# Side-chain requirements of a nanobody designed against a VbhA domain protein

## The starting interface

The starting design was a 126-residue nanobody modelled against a largely helical surface of an antitoxin VbhA domain-containing protein from Actinomycetes. All structures and outcomes described here were computed, and none was measured. Residues are numbered sequentially along each chain, without an antibody numbering scheme.

Target: MSARFDIEERWPELFEQLDEMQRHSVVQALAANWHEGWEPNREDVKNLTDRARGAIDHAEYLRRADEAAERFRGK

Starting design: QVQLVETGGGLVQPGGSLRLSCTASGFRLAPNPSRWVRQAPGKGLEWLSGIFLLTGHKTYADSVKGRFTISRDNAKNTLYLQMNSLQPDDTAVYFCAADIFPGFDLIFPLGPYRYWGQGTQVTVSS

The two are predicted to dock like this:
């Protein structure tokens, strides 16, 4: 019974710069994906927390998503 | 204002292929979970496939694995389902659905909402 939702324990440093509202929003979004089969990984969590804290804007977030999609083409 | 629109359904012979599209407006598909679901005549809903977040991790129901491929074009805000080797029992209305979480669309304090497209009919005639 290893499957529990533990991203805040796994990558606590990624959540350190988020306020309570930002943290709640990120965790809710990631939990929804996890319930449908998303395999937690640092890249997805980092990109989402960077967006939530304003380290990157929406355009840069989408550019990173496009770059990731090209890397994983065919996978 | 929130809308999902499926296109690409139609009539196809067994063994044929179709590509379904689902275009979202009023919200971004990423990072929200999205999926394809179908309903055959007289049957309940069957979850088919989902795609997640920026890396685009994908999952499939056993009934379609190897034949169907989900993909997402973030620039076009569009979810796709490529369906190959179609058989008569794939005949169904196909829906896309997405969950919207308030923190990503700046809508507070509301919880997640699931939105559905109108569906597109796929008919595989023998």

The binder's CDR2 lay across the target loop containing G37, W38 and E39 and the helices on either side, with binder F52, L53 and H57 all resting against target W38. Binder L54 reached target N47, Y61, R64 and A65, while binder T55 hydrogen-bonded to target D44. R35 of CDR1 and R114 of CDR3 formed salt bridges with target E36, and the CDR3 residues F101 and F104 met target A29 and L48, respectively.

Each mutant was compared with its parent, the best design at that point.

## CDR1 and CDR2

The CDR1 edit P31F likely made the nanobody a looser binder than the parent. The proline had only grazed target Y61, and the mutant could not be placed reliably on the target. So light a contact explained little, although proline may have helped to hold the loop in shape.

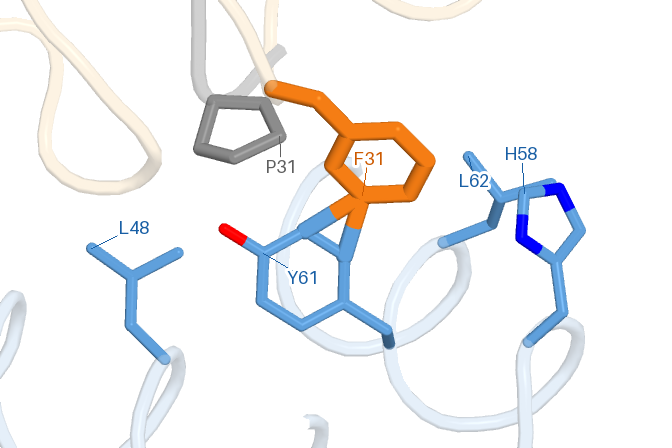
P31F near target L48, H58, Y61 and L62, with the old side chain gray, the new one orange and target residues blue. In every panel, a dashed line is a polar contact in that particular model; some don't hold up in repeat predictions, and the text doesn't count them.

The sequence containing L53Y, in CDR2, was predicted to bind more loosely. Leucine had nestled against target N33, W38 and D44, whereas tyrosine gave no dependable model of the complex. Either its larger ring or its polar hydroxyl could have been responsible, and this mutant alone could not separate them.

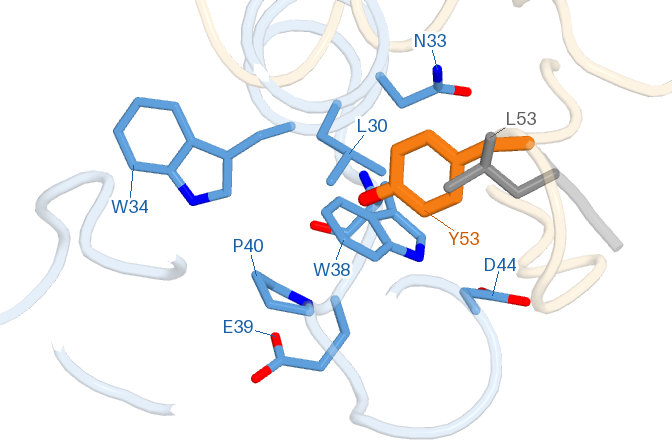
L53Y laid onto the parent's pose, with target L30, N33, W34, W38, E39, P40 and D44.

For the R28T mutant, binding was expected to be weaker than the parent's. This CDR1 arginine had lain against target L62, and with threonine the binder's position became uncertain. Arginine's long hydrocarbon stem can cover a nonpolar neighbor, which the short, branched threonine may have failed to reach.

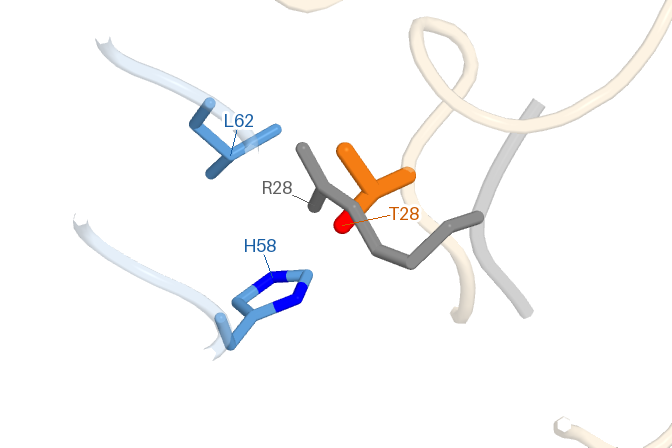
R28T beside target H58 and L62.

For L53G, the predicted effect on binding was unfavorable. Glycine removed the side chain that had met target N33, W38 and D44, and no convincing complex emerged. The edit probably left a gap at the interface and may also have made CDR2 more flexible.

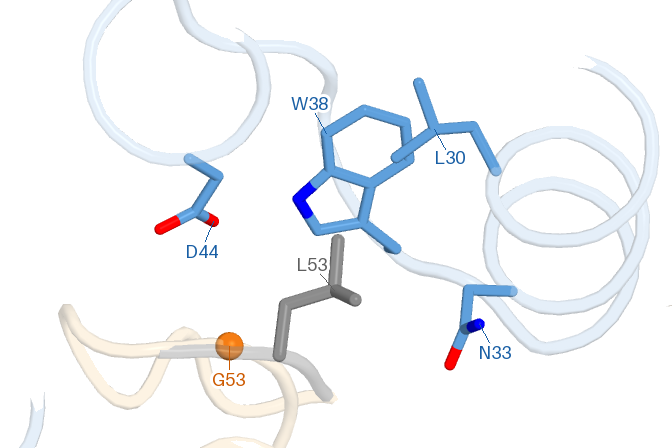
L53G among target L30, N33, W38 and D44.

R35P, in CDR1, likely loosened binding relative to the parent. It removed the positive charge paired with target E36, and the mutant had no well-defined placement. Proline also lacks a backbone amide hydrogen and can distort a strand, so the cost could not be assigned to the salt bridge alone. The starting design remained the parent.

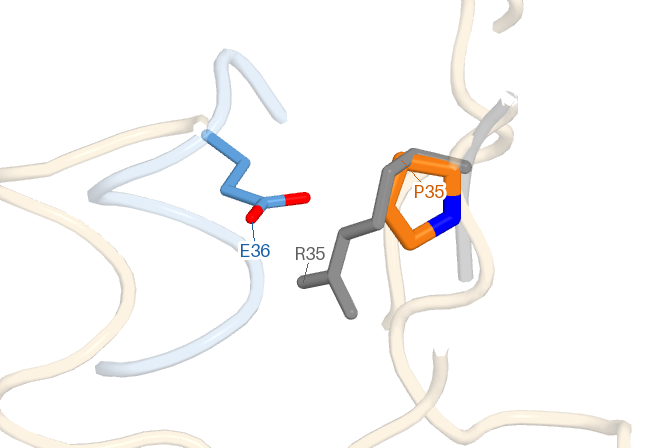
R35P superimposed on the parent's pose, beside target E36.

## CDR3 at position 111

The sequence containing G111R was predicted to bind more tightly, and it became the parent. Neither glycine nor arginine held a persistent contact with the target from this CDR3 position, so the contacts did not explain the gain. One possibility was that replacing glycine restricted the shapes available to the loop.

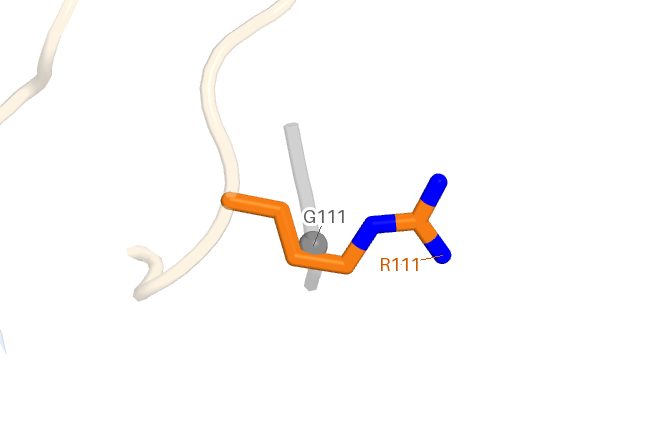
G111R, with no target residue close enough to be drawn.

## CDR2 against target N33 and W38

For the L53F mutant, binding was expected to be far stronger than the parent's, and the edit was carried forward alongside G111R. Phenylalanine kept leucine's contacts with target N33, W38 and D44 and also reached target L30. A larger, wholly nonpolar side chain appeared to fill this site better, which pointed to the hydroxyl as tyrosine's earlier liability.

The surrounding interface shifted as well. Binder P31 settled against target A65, binder N32 gained a hydrogen bond to target Y61, and binder R35 gained one to target N33. In exchange, binder L54 drew away from target Y61 and A65, and the framework residue N74 lost a hydrogen bond to target D66. Some of the benefit may have come from this rearrangement.

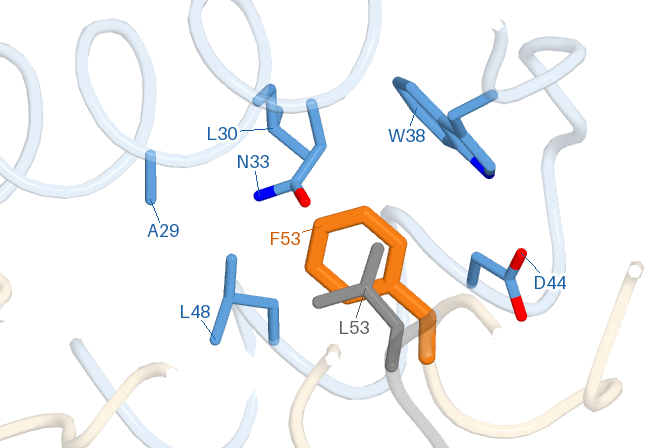
L53F among target A29, L30, N33, W38, D44 and L48.

For the neighboring edit F52L, the computed verdict on binding was strongly unfavorable. The phenylalanine had spread across target N33, E36, G37 and W38, and the leucine mutant could not be positioned with confidence. Since leucine is also hydrophobic, the loss suggested that this surface needed the breadth and flatness of a ring.

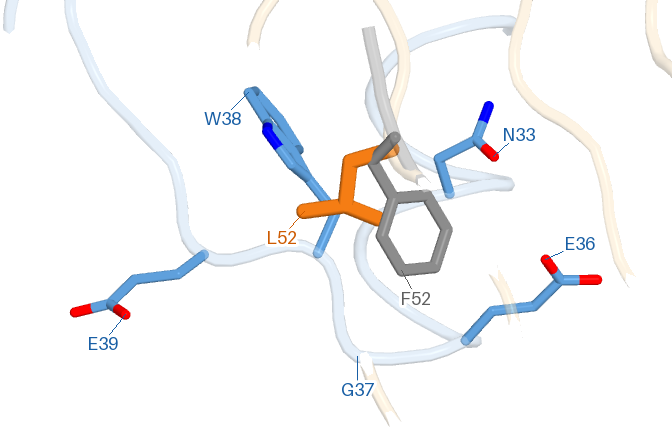
F52L laid onto the parent's pose, with target N33, E36, G37, W38 and E39.

## CDR3 along the edge of the site

L110Y likely made the binder neither tighter nor looser, and it was not retained. The backbone of this CDR3 leucine had hydrogen-bonded to target S25. Tyrosine instead leaned on target M21, while binder F104 gained contact with target L48 and Y61. The added packing may simply have offset the lost hydrogen bond.

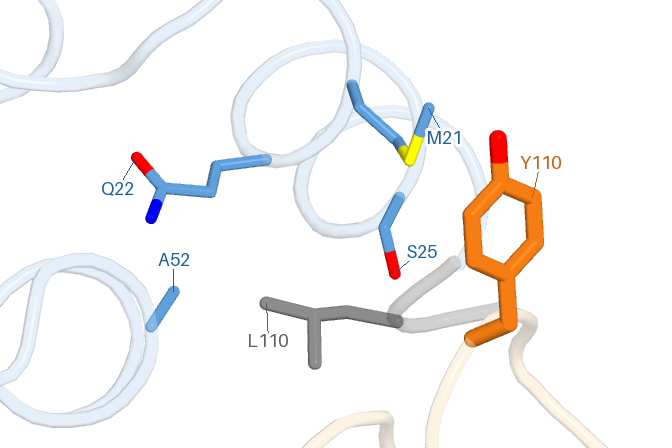
L110Y near target M21, Q22, S25 and A52.

The sequence containing G103A was modelled as binding about as tightly as the parent, which stayed in place. Glycine had just brushed target R51, and alanine found no lasting partner, although the adjacent binder F104 came to rest on target L48. This part of CDR3 seemed to accommodate a methyl group without profiting from it.

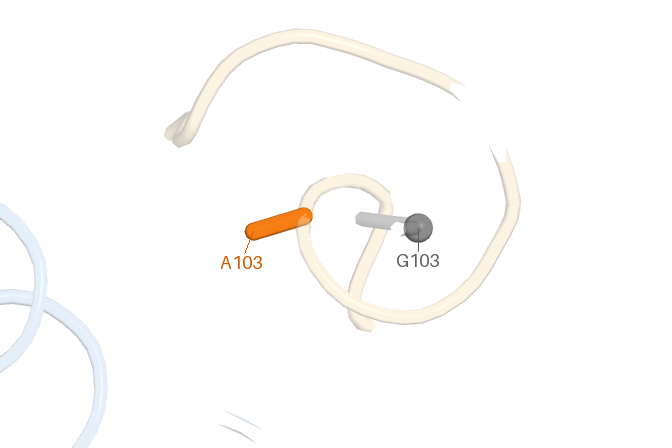
G103A, with the parent laid onto the mutant's pose and no target residue near enough to show.

For the P109Y mutant, binding was expected to be on par with the parent's, and proline was kept. The proline had sat against target M21, which tyrosine only skimmed despite its greater size. That contact therefore seemed to contribute little.

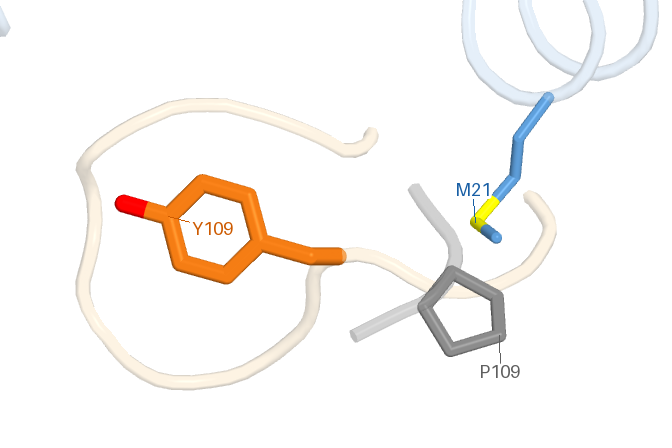
P109Y beside target M21.

The predicted effect of L106Y on binding was neutral, leaving the parent unchanged. Neither side chain engaged the target consistently. With no partner at this CDR3 position, an added ring and hydroxyl presumably had little to offer.

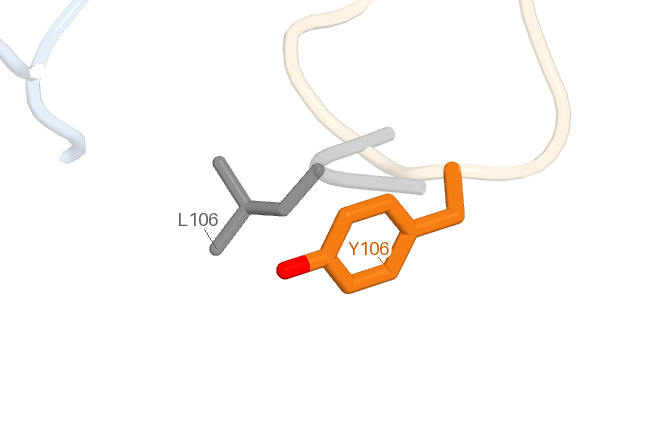
L106Y, with the parent superimposed on the mutant's pose and no target residue within drawing range.

## CDR2 positions 52 and 53

F52K likely made the nanobody a far looser binder than the parent. The ring that had covered target N33, E36, G37 and W38 gave way to a flexible, charged chain, and no reliable complex was obtained. Lysine could in principle pair with target E36 or E39, but any such attraction did not appear to compensate. Together with F52L, this suggested that aromatic shape mattered more here than complementary charge or hydrophobicity alone.

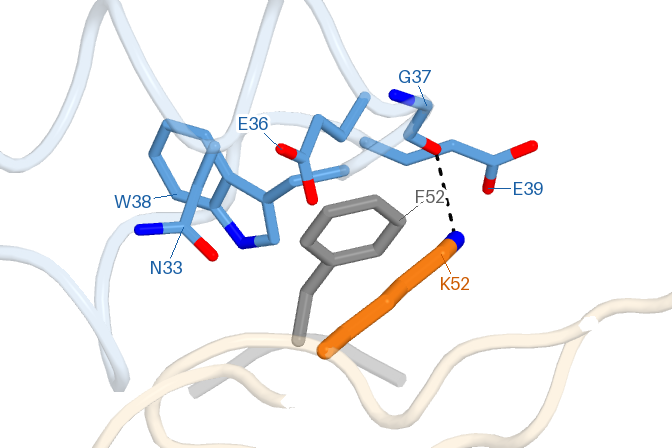
F52K near target N33, E36, G37, W38 and E39.

The sequence containing F53G was predicted to bind much more loosely. Glycine left no side chain to meet target L30, N33, W38 and D44, and the binding arrangement was unresolved. The drop was steeper than that of L53G from the starting design, consistent with phenylalanine having contributed more than leucine.

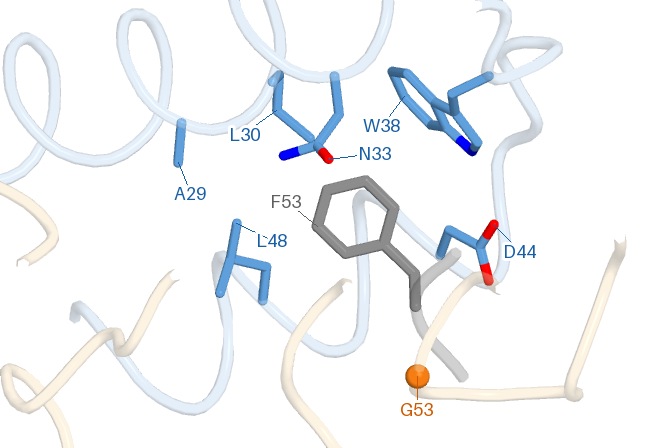
F53G laid onto the parent's pose, among target A29, L30, N33, W38, D44 and L48.

For the F53Y mutant, binding was expected to be far weaker than the parent's, so phenylalanine stayed. The edit added only a hydroxyl to the ring lodged against target L30, N33, W38 and D44, yet the mutant had no trustworthy placement. The hydroxyl may have crowded the site or been buried without a suitable hydrogen-bond partner. Either reading would also account for tyrosine faring worse than leucine.

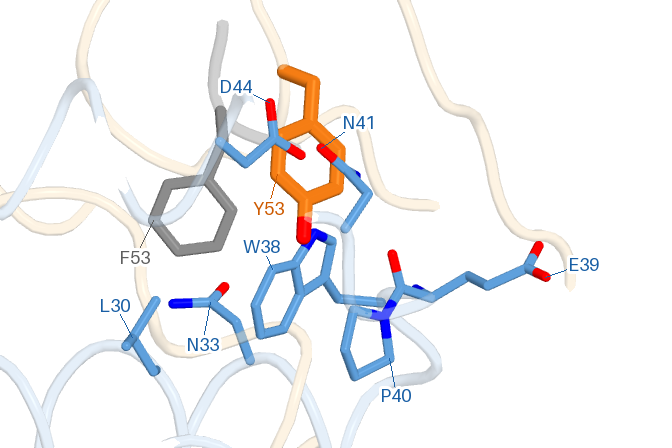
F53Y superimposed on the parent's pose, with target L30, N33, W38, E39, P40, N41 and D44.

## CDR3 near target S25

For R111H, the computed verdict on binding was neutral, and arginine was retained. In this parent the arginine lightly touched target S25, whereas histidine formed a hydrogen bond to target Q28 without a net benefit. Histidine is mostly uncharged at neutral pH, so the earlier gain at this position may have owed more to replacing glycine than to adding a positive charge.

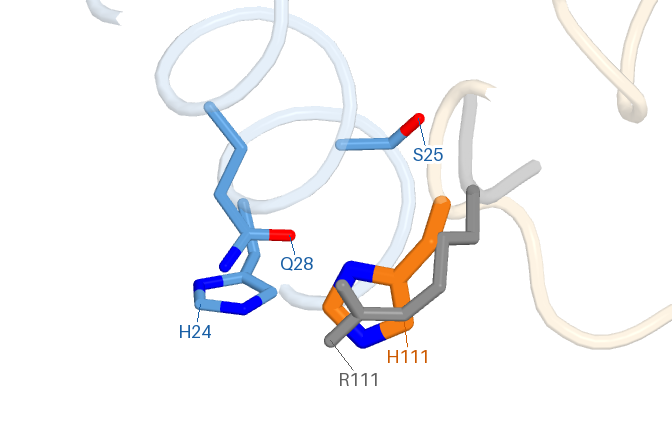
R111H beside target H24, S25 and Q28.

## The interface as a whole

The best design carried L53F and G111R. It was predicted to bind far more strongly than the starting design, and its interface was modelled with confidence.

Final design: QVQLVETGGGLVQPGGSLRLSCTASGFRLAPNPSRWVRQAPGKGLEWLSGIFFLTGHKTYADSVKGRFTISRDNAKNTLYLQMNSLQPDDTAVYFCAADIFPGFDLIFPLRPYRYWGQGTQVTVSS

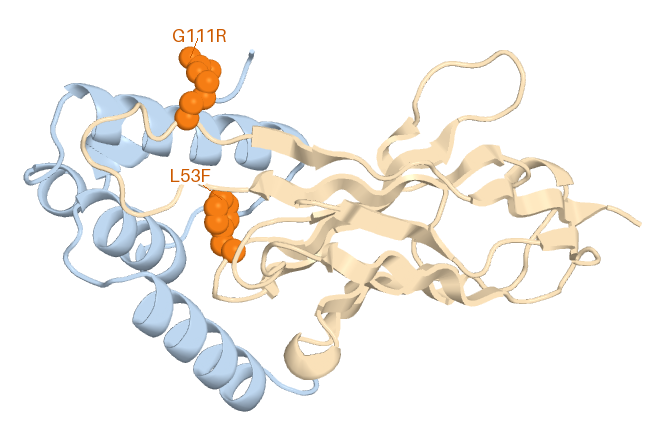
The final complex, with the target pale blue, the binder pale orange and the side chains from L53F and G111R as orange spheres.

The predictions favored an interface built on adjacent phenylalanines in CDR2, with binder F52 covering target N33 and the E36 to W38 stretch, and binder F53 extending to target L30. They also favored keeping binder R35 opposite target E36, the long R28 side chain against target L62, and proline at binder position 31, although each preference rested on a single replacement. Hydrogen bonds from binder L54 and T55 to target D44, and the salt bridge from binder R114 to target E36, accompanied this core but were not tested by edits.

The sampled CDR3 positions were more permissive. Arginine or histidine served at position 111, while extra bulk at 103, 106, 109 or 110 brought no predicted gain. Above all, the predictions favored avoiding leucine or lysine in place of the ring at binder position 52, and filling position 53 with a large nonpolar side chain that carried no hydroxyl.